Substitutions in a nanobody against a carrier domain-containing protein

The target is a carrier domain-containing protein from Pseudonocardiaceae: MHQLTMADLAVLMRRVAGADEDAVELGTGNEDTGFDDLGYDSLALLETMRAVEREYGVRLPDDILAESTNPGELLALVNLSLARS

The starting nanobody, numbered sequentially like the target: QVQLQESGGGLVQAGGSLRLSCAASERTSSFELMGWFRQGPGKEREFAAAILIKRGSAYYADSVKGRFTISRDNDKNTVYLQMNSLKPDDTAVYYCAAVRLSNSGKGPNSLIHIYWGQGTQVTVSS

In silico complex, binder last:
């Protein structure tokens, strides 16, 4: 798999974070809205990153979740990491 | 066509410093993220550092954390990698990379574009 899409990220986050009814679905034009404003917490983000690492066999920077990240930024970082793998 | 041009590589003694530059042919604000990878002799290309262009947040591989600093100067369309306390193991070709998302959540056609420079050699002698 060459790239992780926004749709793929949304599926992974939904699977990992569970059915949090307050969380806004990714991929509806909200890539510039911070994850905290979309209703996802840092644990959901960490678990999503770990799922990406397992599924794609890559290592992601540990500290990406220490700041208010938005989906577009996360997707860019993940795909940059994947391209080098 | 996006072009990335690295400069600033060279030969330096262990413990020394170098600053790499990556000039982009387009405004850096058009990218989500820019970064540096490196490939040492007989090794796979590995992540070194990245910076989110809009936010300015920086991320580092464990092997360079505390020694390398990535920064951006959007007025010059350039990203820098300041490398301090260099070790022989830092010897590598250093590649600039940039990532752009072409479609902000519109339909199934969101594309992720990754661009690479040609690389600049950094050699650290013991």
């Amino acid at each position: 798999m060459h790239q992780l899409t926004m749709a793929d990220l949304a599926v992974l986050m939904r699977r990992v974070a569970g059915a949090d009814e307050d969380a806004v679905e990714l991929g509806t034009g909200n890539e510039d809205t911070g994850f905290d404003d979309l209703g996802y917490d840092s644990l959901a983000l960490l678990e999503t990153m770990r799922a990406v690492e397992r599924e794609y066999g890559v290592r992601l920077p540990d500290d990406i979740l220490a700041e208010s990240t938005n989906p577009g930024e996360l997707l860019a970082l993940v795909n940059l990491s994947l391209a080098r793998s | 066509q996006v072009q990335l041009q690295e400069s600033g590589g060279g030969l330096v003694q262990a413990g020394g410093s170098l600053r790499l530059s990556c000039a982009a042919s387009e405004r850096t604000s058009s990218f989500e993220l820019m970064g540096w990878f490196r490939q040492g002799p007989g090794k796979e290309r590995e992540f070194a550092a990245a910076i989110l262009i809009k936010r300015g947040s920086a991320y580092y591989a464990d092997s360079v954390k505390g020694r390398f600093t990535i920064s951006r100067d959007n007025d010059k369309n350039t990203v820098y990698l300041q490398m301090n306390s260099l070790k022989p193991d830092d010897t590598a070709v250093y590649y600039c990379a940039a990532v752009r998302l072409s479609n902000s959540g519109k339909g199934p056609n969101s594309l992720i574009h990754i661009y690479w420079g040609q690389g600049t050699q950094v050699t650290v002698s013991s």

All structures and binding effects here are predictions from computer-built interfaces, not measurements.

What do p.Ser104Gly and p.Ile112Met do to target engagement? They probably weaken it greatly. The binder's Ser104 has no steady contact, but Ile112 in CDR3 rests on target Leu75 and Asn79, with a backbone hydrogen bond to Gln3. The mutant cannot be placed reliably, so its contacts are unknown.

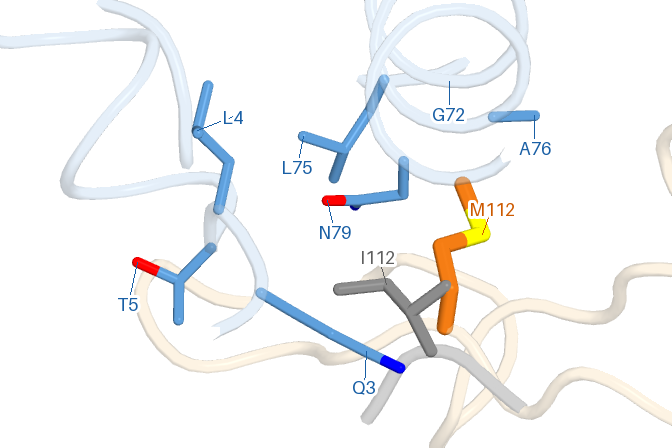
Position 112 in p.Ile112Met near target Gln3, Leu75 and Asn79, with the old side chain gray, the new one orange and target residues blue. Only one of the repeated predictions is pictured each time, with dashes for its possible hydrogen bonds; the description keeps to bonds found in a majority of the models.

Would p.Lys54Asn with p.Ile114His hold the target more firmly? No, far less firmly, the model predicts. Asparagine lacks the charge for CDR2 Lys54's salt bridge to target Asp32, and histidine brings polarity where CDR3 Ile114 meets target Asn79, Leu80 and Ala83. Either could explain why no convincing complex emerges.

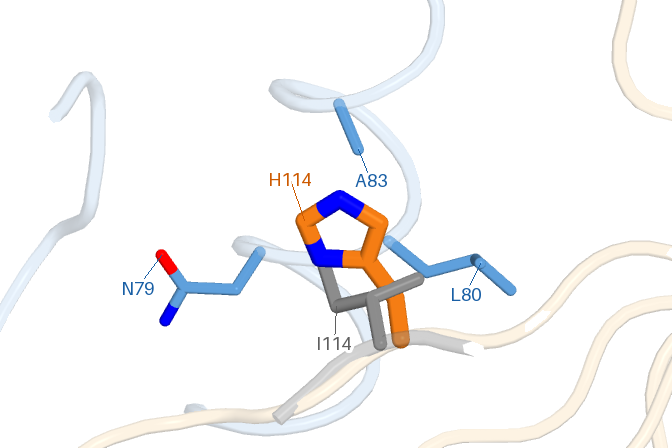
The p.Ile114His site beside target Asn79, Leu80 and Ala83.

Is the mutant with p.Arg55Glu and p.Ile112Pro stronger, weaker or unchanged? Much weaker, by prediction, with no dependable placement. The binder's Arg55 hydrogen-bonds to the backbone of target Ser68 and pairs with Glu73, which glutamate would likely repel. Proline, lacking an amide hydrogen, might also disturb the backbone bond to target Gln3.

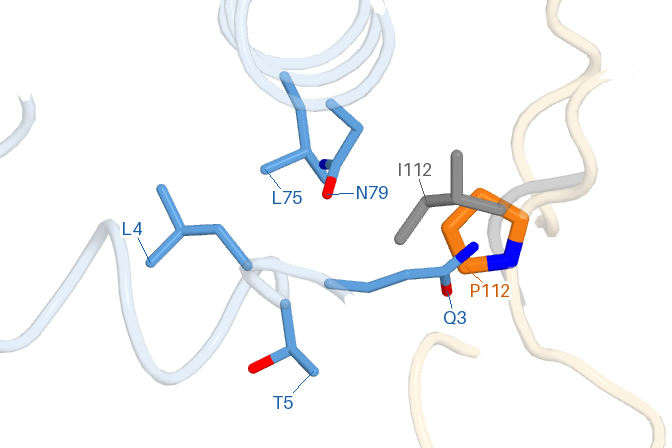
The p.Ile112Pro site near target Gln3, Leu75 and Asn79, with the mutant laid onto the earlier design's pose.

What follows from p.Leu52Lys and p.Ile114Asn? Probably much weaker engagement. Leu52 in CDR2 leans on target Glu73, so lysine might seem a good partner, yet the binding mode becomes uncertain. Both substitutions replace hydrophobic side chains with polar ones, which may be costly to bury.

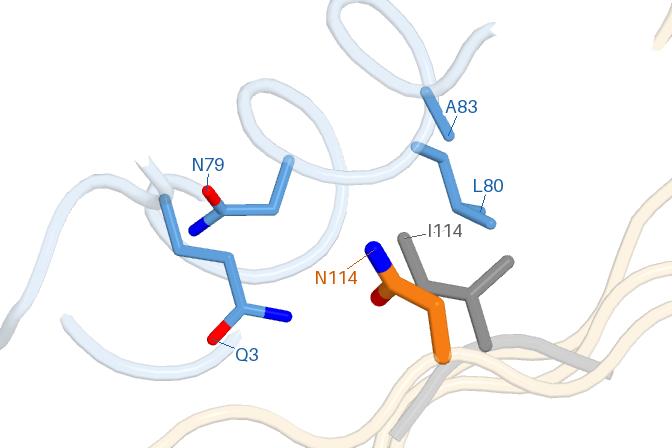
The p.Ile114Asn site with target Gln3, Asn79, Leu80 and Ala83.

Do p.Glu32Asp and p.Ala58Pro tighten the grip? No, it is predicted to stay about the same. Glu32 in CDR1 sits against target Ala76, which the shorter aspartate only grazes, and proline gives up Ala58's faint contact with target Asp63. Neither contact seems essential.

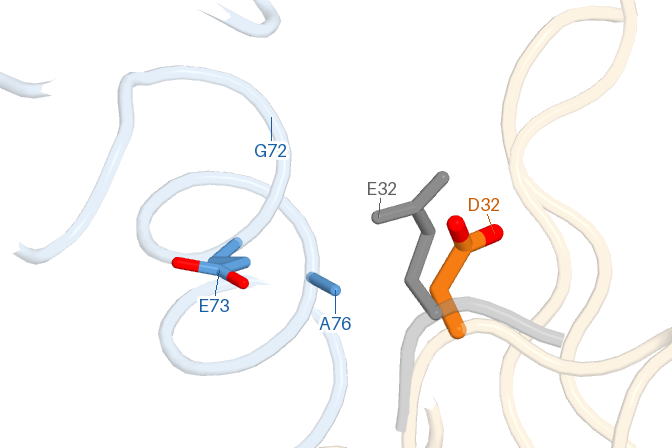
The p.Glu32Asp site facing target Gly72, Glu73 and Ala76.

Where do p.Ser104His and p.Ile114Arg fall: stronger, weaker or no change? Weaker, in the prediction, and without a trustworthy pose. Since the binder's Ser104 has no steady partner, the likelier culprit is a charged arginine replacing Ile114 against target Leu80 and Ala83.

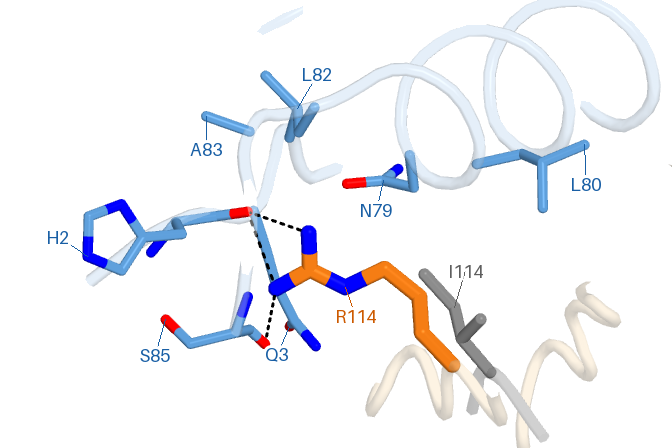
The p.Ile114Arg site with target Asn79, Leu80, Ala83 and their neighbors.

How do p.Tyr59His and p.Ile114Leu affect engagement? It probably falls sharply, and the model settles on no clear complex. Tyr59 in CDR2 covers target Pro61, Asp63 and Ile64, and histidine offers a smaller, more polar ring. Leucine keeps binder position 114 hydrophobic but alters its shape, so either could be responsible.

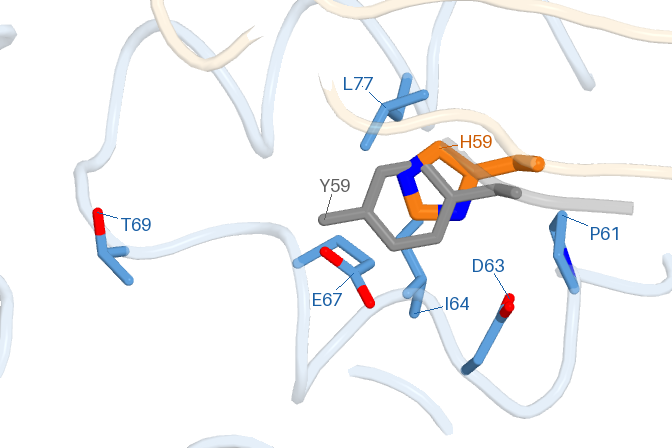
The p.Tyr59His site beside target Pro61, Asp63 and Ile64.

Would the binder hold on better with p.Ala97Val and p.Gly105Ser? No, the predicted hold is about as before. In CDR3, valine makes full contact with target Leu80, which alanine only brushed, while serine loses glycine's slight touch on Glu31. The binder's Leu52 gains target Leu77 but Ile114 loses Asn79, so the changes may cancel.

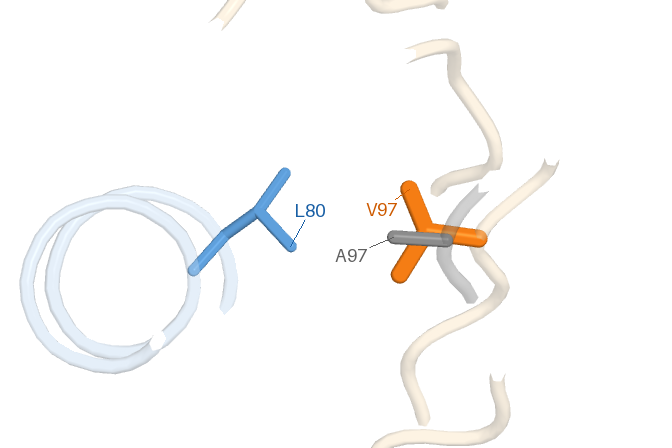
The p.Ala97Val site next to target Leu80.

Do p.Val99Ile and p.Gly105Asn make a stronger binder, a weaker one or neither? A far weaker one is predicted, with no reliable pose. Val99 in CDR3 nestles against target Ala76 and Leu80. Isoleucine may fit poorly there, or the loop may need the flexibility of Gly105.

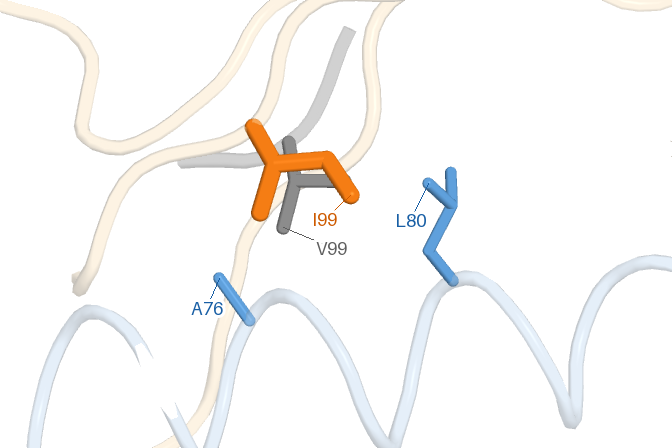
The p.Val99Ile site against target Ala76 and Leu80.

What is the consequence of p.Ser57Ala and p.Ala58Ile? Probably weaker engagement, with the placement left in doubt. Alanine removes the hydroxyl of CDR2 Ser57, a hydrogen-bond partner of target Glu67, and isoleucine adds bulk where Ala58 just reaches target Asp63.

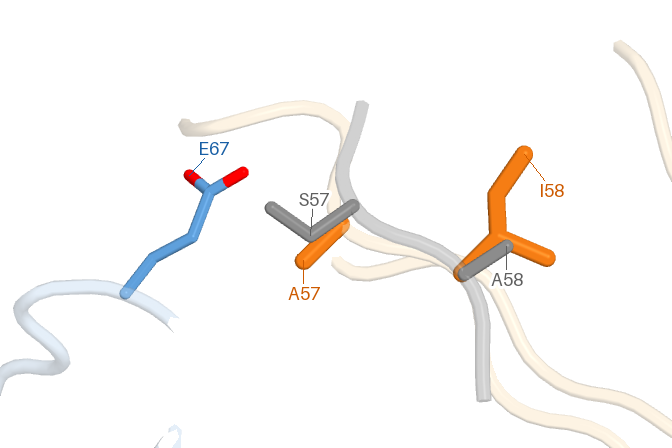
The p.Ser57Ala and p.Ala58Ile sites with target Glu67.

With p.Met34Val and p.Ile112Thr, is the target held more firmly? Yes, by prediction, and this becomes the best design so far. Binder position 34 has no steady contact either way. Threonine keeps isoleucine's branched shape and its contacts, while adding hydrogen bonds to target Gln3 and Asn79. Nearby, the binder's Ser110 gains a backbone bond with target Met6, and Leu111 meets Thr5. The new hydroxyl is a plausible cause, though it is not tested alone.

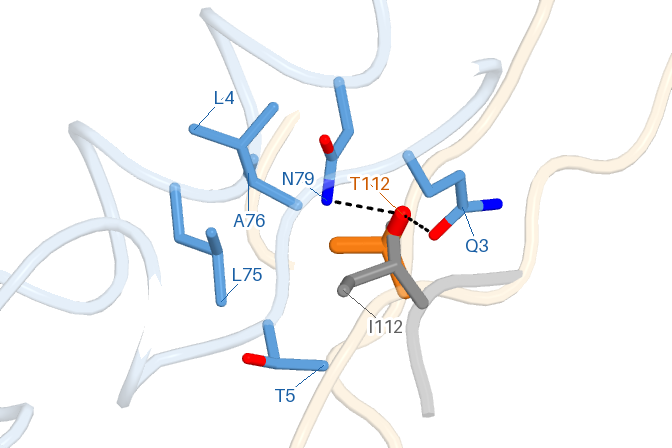
The p.Ile112Thr site among target Gln3, Leu75 and Asn79.

Is this new design stronger, weaker or the same with p.Val99Met and p.Gly105His? Much weaker, the model suggests, and it finds no secure pose. A long, flexible methionine replaces the valine against target Ala76 and Leu80, and histidine could crowd the spot where Gly105 skims target Met6 and Glu31.

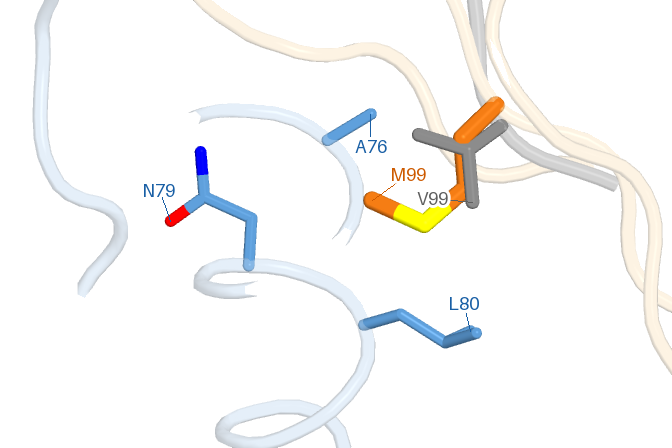
The p.Val99Met site near target Ala76, Asn79 and Leu80.

What happens to engagement with p.Arg55Gly and p.Val99Lys? It probably drops steeply, and the complex becomes uncertain. Glycine cannot form Arg55's salt bridge with target Glu73, and lysine brings a charge to the hydrophobic patch of target Ala76 and Leu80.

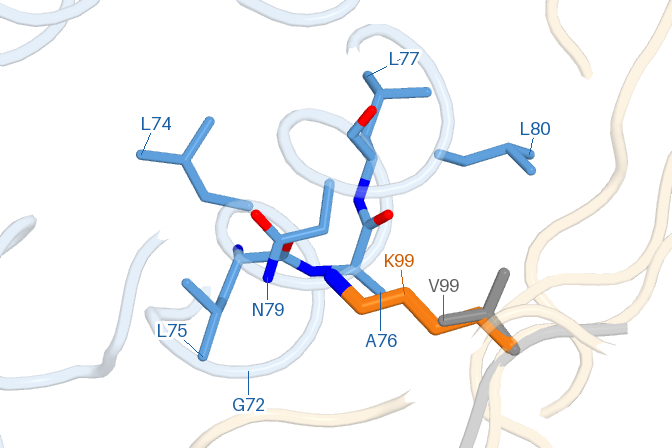
The p.Val99Lys site near target Ala76 and Leu80, with the mutant laid onto the earlier design's pose.

Do p.Gly107Gln and p.Ser110Gln give a firmer hold? No, the modelled hold is about the same. Where Gly107 in CDR3 lightly touches target Met6 and Gly27, glutamine lies along Gly27, Thr28 and Gly29, to no evident benefit. Binder position 110 keeps its bond to target Met6, which uses only backbone atoms.

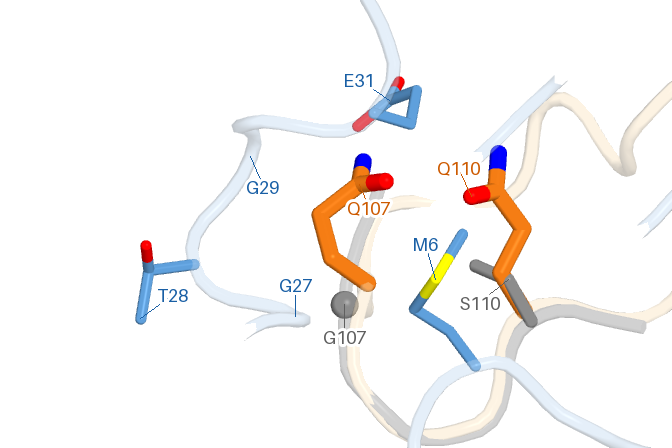
The p.Gly107Gln and p.Ser110Gln sites with target Met6, Gly27, Thr28 and Gly29.

How should p.Leu52Ile with p.Leu111Gly be classed: stronger, weaker or unchanged? Stronger, by prediction, so both are carried forward. Isoleucine rests on target Glu73 as leucine did. Glycine trades Leu111's contact with target Thr5 for glancing ones with Gln3, Leu4, Thr5, Leu75 and Asn79. The contacts do not explain the gain, though glycine might let CDR3 settle more comfortably.

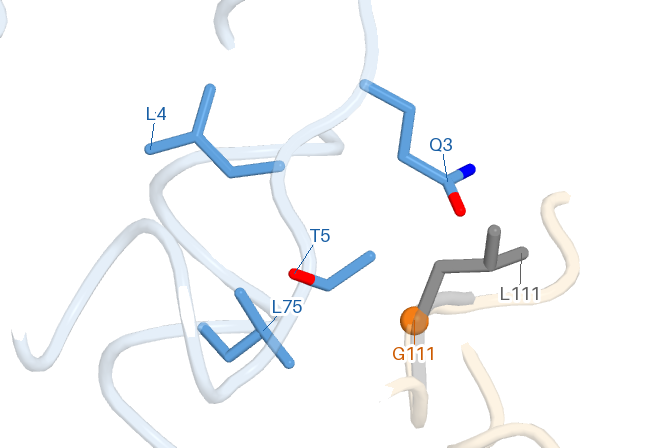
The p.Leu111Gly site beside target Gln3, Leu4, Thr5 and Leu75.

What effect do p.Leu33Gly and p.Val99Leu have? Probably stronger engagement, making this the best design so far. Glycine gives up CDR1 Leu33's contact with target Leu77 and only brushes Leu80, while Leu99 adds target Asn79 to Ala76 and Leu80. The binder's Phe37 gains target Ala83, its Tyr59 reaches Leu77, and its Asp62 forms a salt bridge with target Arg59. Binder Leu101 loses target Glu31, Pro108 stops resting on Ala7, and Thr112 loses its backbone bond to Gln3. Removing bulk at 33 may make room for leucine at 99, though isoleucine and methionine were only tried there alongside Gly105 substitutions, so the comparison is loose.

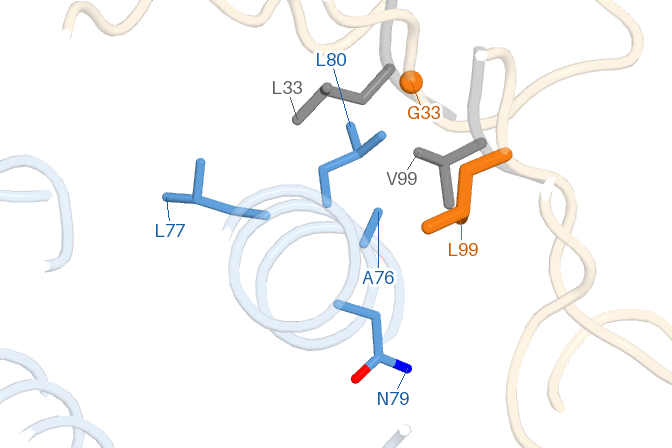
The p.Leu33Gly and p.Val99Leu sites facing target Ala76, Leu77, Asn79 and Leu80.

Would p.Ile53Met and p.Gly105Ser secure the target further? No, the predicted hold is far looser. Binder position 53 has no steady contact before or after, and serine loses glycine's light touches on target Met6, Gly27 and Glu31. Although the binder's Ile114 gains target Gln3, Gly107 and Pro108 lose their backbone bonds to target Gly27 and Met6. Serine was tolerated in an earlier design, so either the reworked loop now depends on glycine or the methionine does the damage.

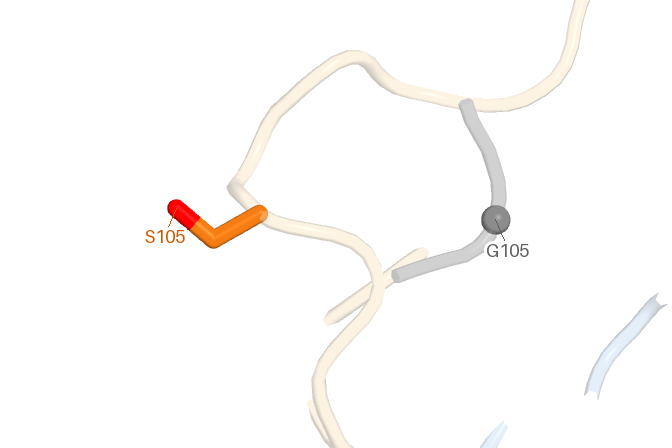
The p.Gly105Ser site, with the old binder laid onto the new pose and no target residue close enough to draw.

The best design overall carries p.Leu33Gly, p.Met34Val, p.Leu52Ile, p.Val99Leu, p.Leu111Gly and p.Ile112Thr. It is predicted to bind far better than the start, with moderate confidence in the interface: QVQLQESGGGLVQAGGSLRLSCAASERTSSFEGVGWFRQGPGKEREFAAAIIIKRGSAYYADSVKGRFTISRDNDKNTVYLQMNSLKPDDTAVYYCAALRLSNSGKGPNSGTHIYWGQGTQVTVSS

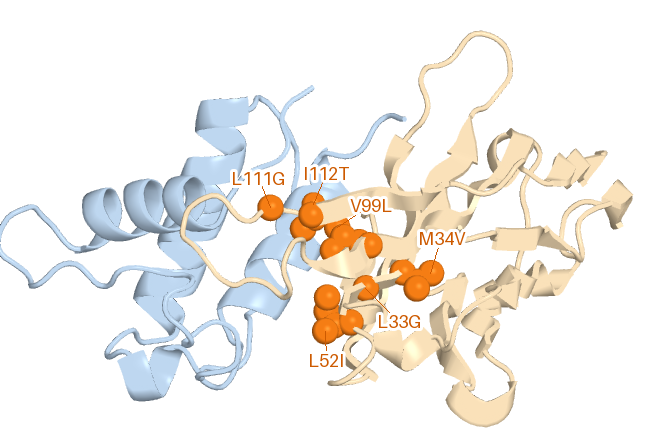
The final complex, with the target pale blue, the binder pale orange and side chains that differ from the start as orange spheres.

The predictions favor hydrophobic cover for the target's helix around Ala76, Leu77 and Leu80, supplied by the binder's Phe37, Ile52 and Leu99, with Tyr59 reaching from Leu77 to Pro61. Around that patch they favor polar partners: Thr112 for target Gln3 and Asn79, and Arg55 for target Ser68 and Glu73. Binder Lys65 pairs with target Asp62 and Asp63, Lys106 with Glu31, and Asp62 with Arg59. CDR3 residues 107, 108 and 110 bond through their backbones to target Gly27, Met6 and Ala7, and the best design has glycine at 33, 105 and 111.

The predictions argue against lysine at binder positions 52 or 99, losing Arg55 or Tyr59, and larger residues at 105 in the final loop. Every mutant replacing Ile114 also fares worse, although that residue is not a main contact in the final model. Because all substitutions come in pairs, each of these preferences is an inference.